# A helical minibinder against an Agenet domain

The binder covered a surface of strands and loops, where acidic side chains lay among exposed aromatic rings, on an Agenet domain-containing protein from asterids. All structures and binding changes here were computed from predicted interfaces, not measured.

Target: MGFKRGDVIEVASKDEGFVGSYYEAIVVCQPLKKDYIVQYKTLMRDDHSGPLTEFVTLDELRPVPPEIPVSRFDVHDRVDAYSNDGWWVGKITGKIGATYFVYFELSGDECGYGISDLRVHQDWADGKWICSKEGAISV

Starting binder: GLSLPEKIERSRELIAEWQSMIAELKAAYEARRAELQAQLNGADGATAAELEIDISRLDARYRRKQKQLKIFLSRIQNYLARLLAQ

Predicted complex (target, then binder):
Amino acid sequence: MGFKRGDVIEVASKDEGFVGSYYEAIVVCQPLKKDYIVQYKTLMRDDHSGPLTEFVTLDELRPVPPEIPVSRFDVHDRVDAYSNDGWWVGKITGKIGATYFVYFELSGDECGYGISDLRVHQDWADGKWICSKEGAISV
Amino acid sequence: GLSLPEKIERSRELIAEWQSMIAELKAAYEARRAELQAQLNGADGATAAELEIDISRLDARYRRKQKQLKIFLSRIQNYLARLLAQ
Repeated sequence: MGFKRGDVIEVASKDEGFVGSYYEAIVVCQPLKKDYIVQYKTLMRDDHSGPLTEFVTLDELRPVPPEIPVSRFDVHDRVDAYSNDGWWVGKITGKIGATYFVYFELSGDECGYGISDLRVHQDWADGKWICSKEGAISV
Repeated sequence: GLSLPEKIERSRELIAEWQSMIAELKAAYEARRAELQAQLNGADGATAAELEIDISRLDARYRRKQKQLKIFLSRIQNYLARLLAQ
């Protein structure tokens, strides 16, 4: 169960108490059995020389989750909202017009998003996707 | 739900907590980096190469976590500004 050079993946902290985000990256290489070097798609180095490259462990990586098509989200649905170079885990609190409101427990704020910036939240465990929304199983 | 005054008070508390976490992350990073640099200064050969890799790993991880925490802080600060403008 591993990744290879060129795989598109997501990086996340295992300590979910303080980190609720996923950043897309590409595997550059695997220098050790459970260690990887990844290059982020949008996170940049401070000196602006290019995308950030990081050494990560296998348990900080997951595949890009499969798309789960939904026509709408309901209040209390767990979602990932895309902004600030990554997907941020939150919960639907309401909708006004085409705008969904999402509460982010870790940061304590609430923001509005269109449906195209939202995805069904999924967990990756033991090589298997676990979907938080019933009836919408990943393919 | 929270009332508007309660949301404002909670937001100010969270801002302070995030600022403290950013400062703690920086202090821990600087202390660890100084330890590794001191070891590197006295090392040669393969040991020096391994320490250079360790420092590179520490720097990159610190940068990712710092960026993430600063984004959280920026978001709650913007939220507070919206609450105060109501």

The binder's second helix ran from the target's F55, past E54 and W88, to D109 and E110. Its first helix touched the target loop carrying L106.

## Mutant 1

Swapping I to A at position 71 left predicted affinity about the same. On the second helix, alanine still touched the target's N84 and W88, so isoleucine's extra bulk seemed dispensable. The start remained the running best.

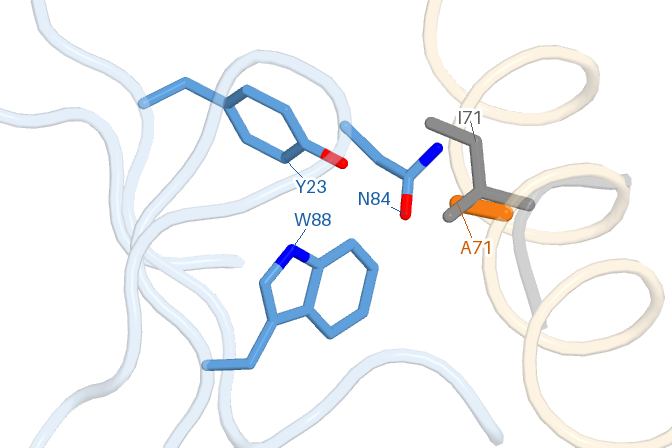
I to A at position 71, with the old side chain gray, the new one orange, and target Y23, N84 and W88 blue. Here and below, any dashes link polar atoms that lie close in one sampled model; a bond that most other predictions lack is treated as absent in the text.

## Mutant 2

I to V at position 53, R to A at position 64 and R to L at position 75 together came out behind in the prediction. Originally, the isoleucine had rested against target F55, while the arginines formed salt bridges, position 64 with target E54 and E60 and position 75 with D109. Removing those charges plausibly hurt, but the mutant could not be placed reliably, leaving its contacts unknown.

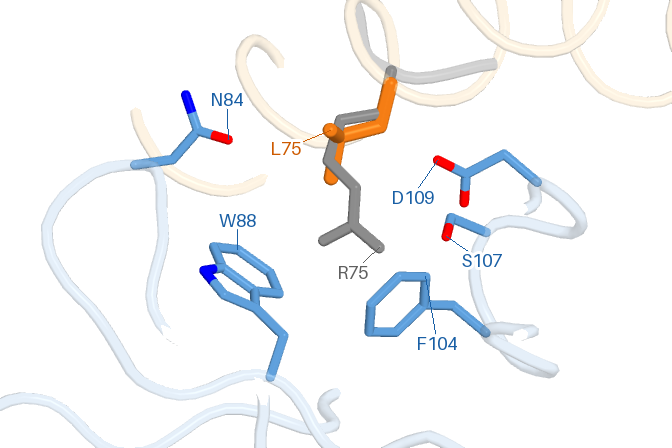
R to L at position 75, laid onto the earlier pose, with target W88, F104, S107 and D109.

## Mutant 3

With R to E at position 10, R to E at position 64 and F to M at position 72, predicted affinity fell. The binder's R10 had only grazed target Y103, while its F72 lay against target W88, L106 and S107. Again the binding geometry was uncertain. Repulsion between the new E64 and the target's E54 and E60 was a reasonable suspect, though that swap was not isolated.

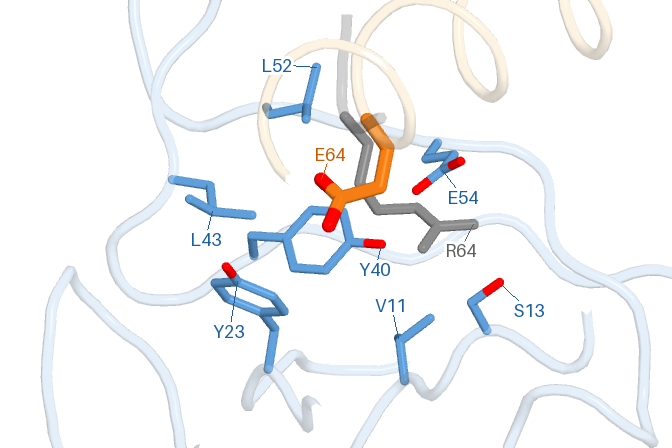
R to E at position 64, with target Y23, Y40, L43 and E54.

## Mutant 4

L to K at position 14, S to F at position 56 and R to T at position 63 together came out far ahead in the prediction. On the first helix, lysine donated a hydrogen bond to the target's L106 backbone, in a loop that leucine had only brushed. On the second, phenylalanine met target F55, where serine had made no lasting contact. Threonine gave up arginine's salt bridge to target D46 but stayed against L52.

The aromatic pairing and the hydrogen bond may both have helped, although their shares could not be separated. All three swaps entered the running best.

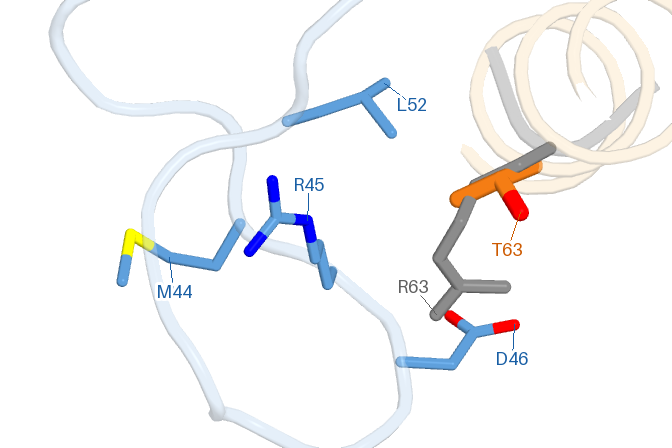
R to T at position 63, with target M44, R45, D46 and L52.

## Mutant 5

Y to M at position 79 made little difference to predicted binding and was not kept. Tyrosine had lain along target D109 and E110, and methionine lay along G108 and D109, suggesting that this contact needed no ring.

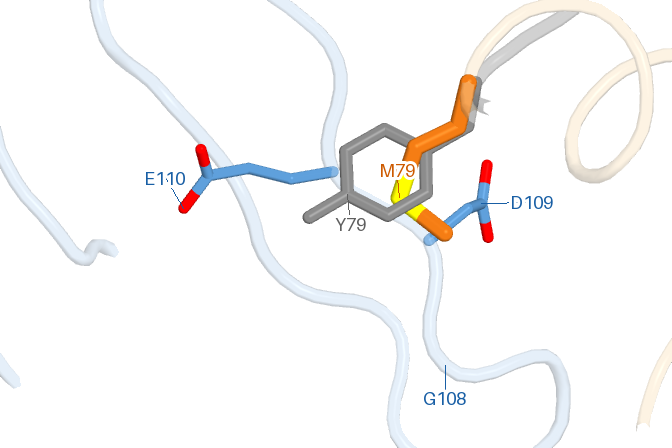
Y to M at position 79, with target G108, D109 and E110.

## Mutant 6

Combining R to K at position 57, L to Y at position 69 and R to Q at position 75 was predicted to weaken binding. Lysine stayed against target F55 but lost the salt bridge to D35, and tyrosine touched target F18 as leucine had. Glutamine only skimmed the target site where arginine had bonded to S107 and D109. Either lost charge pair could have contributed.

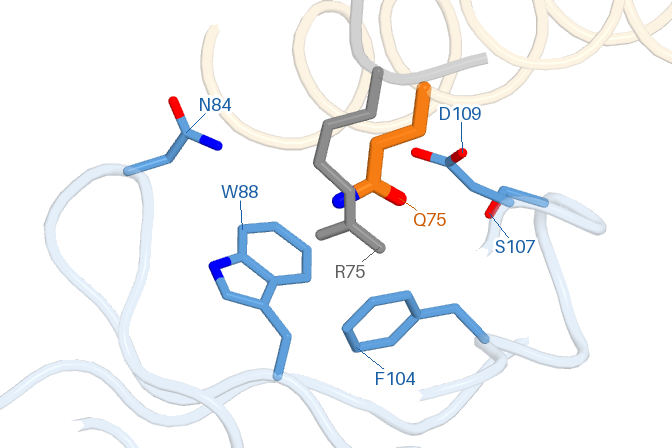
R to Q at position 75, with target W88, F104, S107 and D109.

## Mutant 7

After a swap of W to F at position 18, predicted affinity rose, and this mutant became the running best. Both rings reached from the first helix to target L106 and S107. The binder's K14 and I76 gained contact with S107, while I76 left target G108 and D109. Perhaps the smaller ring let the helices settle better around this loop.

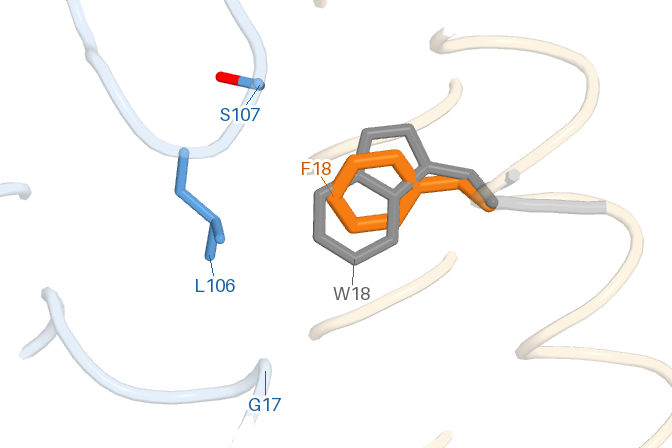
W to F at position 18, with target G17, L106 and S107.

## Mutant 8

R to L at position 57 lowered predicted affinity. Leucine preserved the contact with target F55 but could not pair with D35, and the binder's neighbouring F56 and A60 lost their contacts with target F55 and E54. Since lysine had also missed D35, the site seemed to favor arginine's reach as well as its charge.

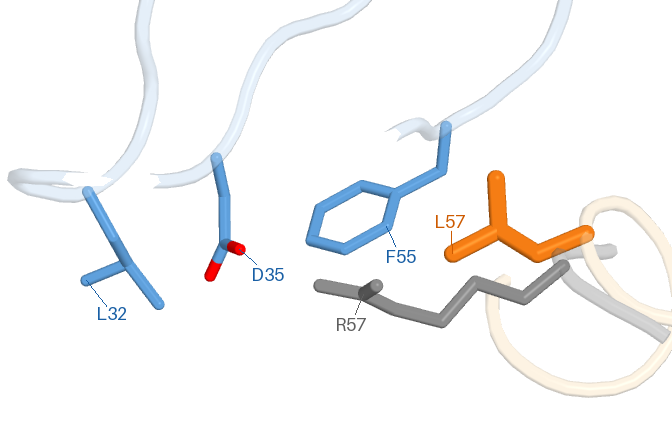
R to L at position 57, with target L32, D35 and F55.

## Mutant 9

K to H at position 67 came out level in the prediction, so lysine stayed. It had bonded to the target's M44 backbone and paired with D46. Histidine instead hydrogen-bonded to target Y23 and D85 and leaned against L43, apparently an even trade.

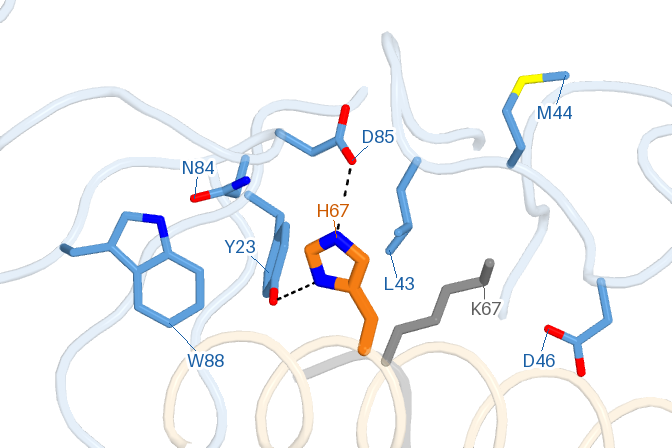
K to H at position 67, with target Y23, L43, M44, D46 and D85.

## Mutant 10

With R to Y at position 61, predicted affinity was lower. Arginine had bridged the target's E54 and E60 and bonded to the F55 backbone. Tyrosine offered a hydrogen bond to target D15, probably poor compensation for removing a positive charge between carboxylates.

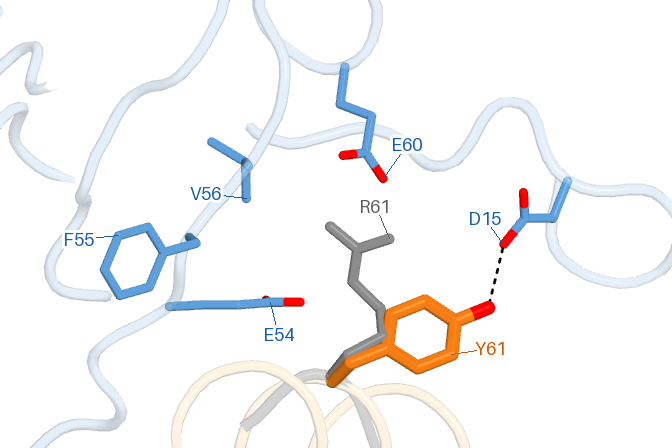
R to Y at position 61, with target D15, E54, F55 and E60.

## Mutant 11

R to V at position 10 left predicted affinity essentially unchanged and was not carried forward. In the running best, this first-helix arginine hydrogen-bonded to target Y103 and the G108 backbone, whereas valine made no persistent contact. Those bonds may have gained little over bonds to water.

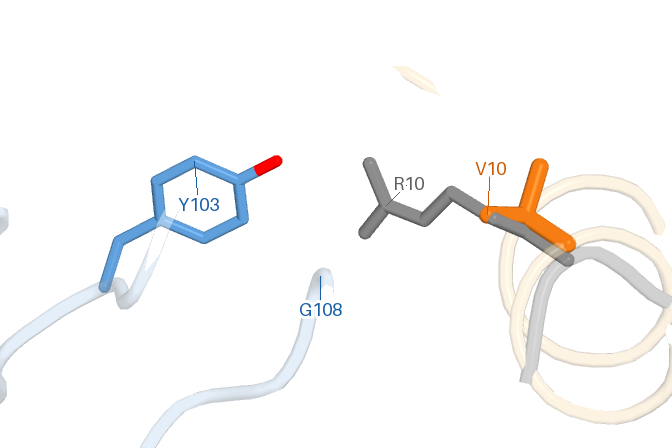
R to V at position 10, with target Y103 and G108.

## Mutant 12

K to R at position 67, I to L at position 76 and Y to R at position 79 together came out far behind in the prediction. On the target, position 67 still held M44 and D46, position 76 still touched S107, and position 79 kept D109 while losing E110.

These modest changes hardly explained the drop. Elsewhere, however, the binder's R10, K14 and R75 lost hydrogen bonds to target Y103, L106 and S107, respectively, suggesting a wider disturbance that could not be assigned to one swap.

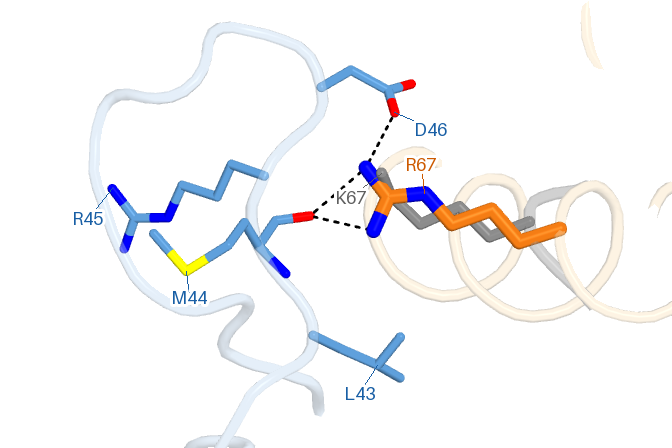
K to R at position 67, with target L43, M44 and D46.

## Mutant 13

For F to Y at position 56, predicted affinity held steady, and phenylalanine was retained. Both rings met target F55. Tyrosine added a hydrogen bond to the target's T53 backbone, possibly offset by the loss of the salt bridge between binder K67 and target D46.

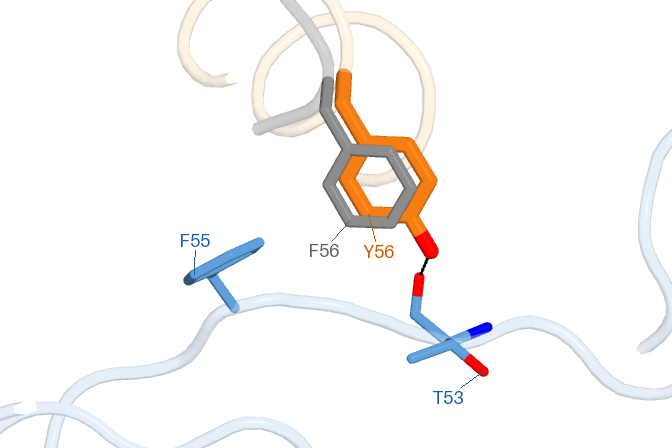
F to Y at position 56, with target T53 and F55.

## Mutant 14

R to W at position 75 was predicted to weaken binding sharply. Tryptophan lay against target W88 and F104 but gave up arginine's hydrogen bond to S107 and salt bridge to D109. Aromatic contact apparently could not replace these polar interactions, a reading consistent with the earlier mutants carrying leucine or glutamine here.

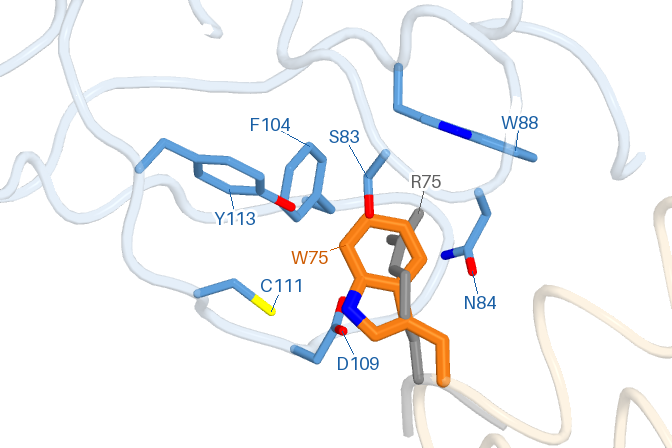
R to W at position 75, with target W88, F104 and D109.

## Mutant 15

F to V at position 72 raised predicted affinity and joined the running best. Valine kept the contact with target W88 and let go of L106 and S107, while the binder's I76 regained target D109. The ring may have crowded the loop, though the contacts alone did not establish why the smaller residue did better.

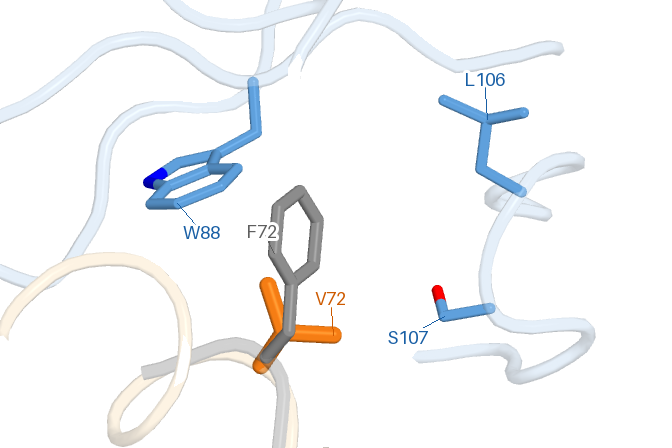
F to V at position 72, with target W88, L106 and S107.

## Mutant 16

R to Q at position 10, K to N at position 14 and Q to V at position 68 together finished about even in the prediction and were not kept. Glutamine at position 10 lost arginine's hydrogen bonds, and asparagine bonded to the target backbone at S107 instead of L106. Valine gave up target S21 and Y23, stayed against target F18 and gained W88. New nonpolar contact may have balanced the polar losses.

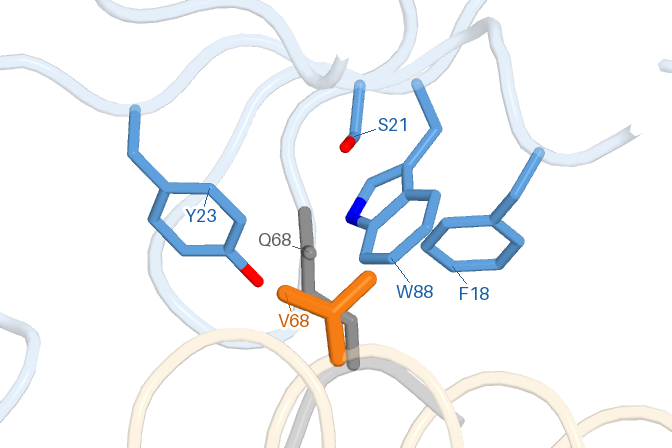
Q to V at position 68, with target F18, S21, Y23 and W88.

## What this target wants from a binder

The best design overall was mutant 15, with far higher predicted affinity than the start. It carried K14, F18, F56, T63 and V72.

Final binder: GLSLPEKIERSREKIAEFQSMIAELKAAYEARRAELQAQLNGADGATAAELEIDIFRLDARYTRKQKQLKIVLSRIQNYLARLLAQ

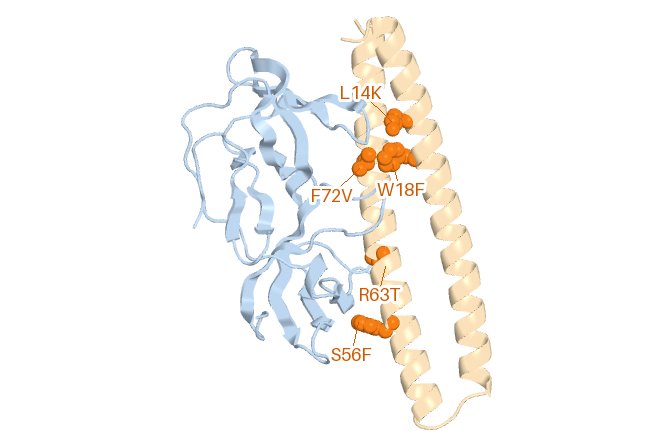
The final complex, with the target pale blue, the binder pale orange and the side chains that differ from the start as orange spheres.

The predictions favored arginines along the second helix facing the target's acids: position 57 at D35, 61 at E54 and E60, and especially 75 at D109 and S107. Binder R64, beside target Y40 and E54, probably belonged with them, although it was only changed in combination. Every mutant that replaced one of these arginines came out behind.

Near the target's L106 loop, the predictions preferred smaller hydrophobic side chains, F over W at binder position 18 and V over F at 72. They also favored, as a group, an aromatic ring at 56 against target F55, a hydrogen-bond donor at 14 and threonine at 63. Binder positions 10, 67, 71 and 79 each tolerated a single swap, but the predictions argued strongly against combining arginines at 67 and 79 with leucine at 76.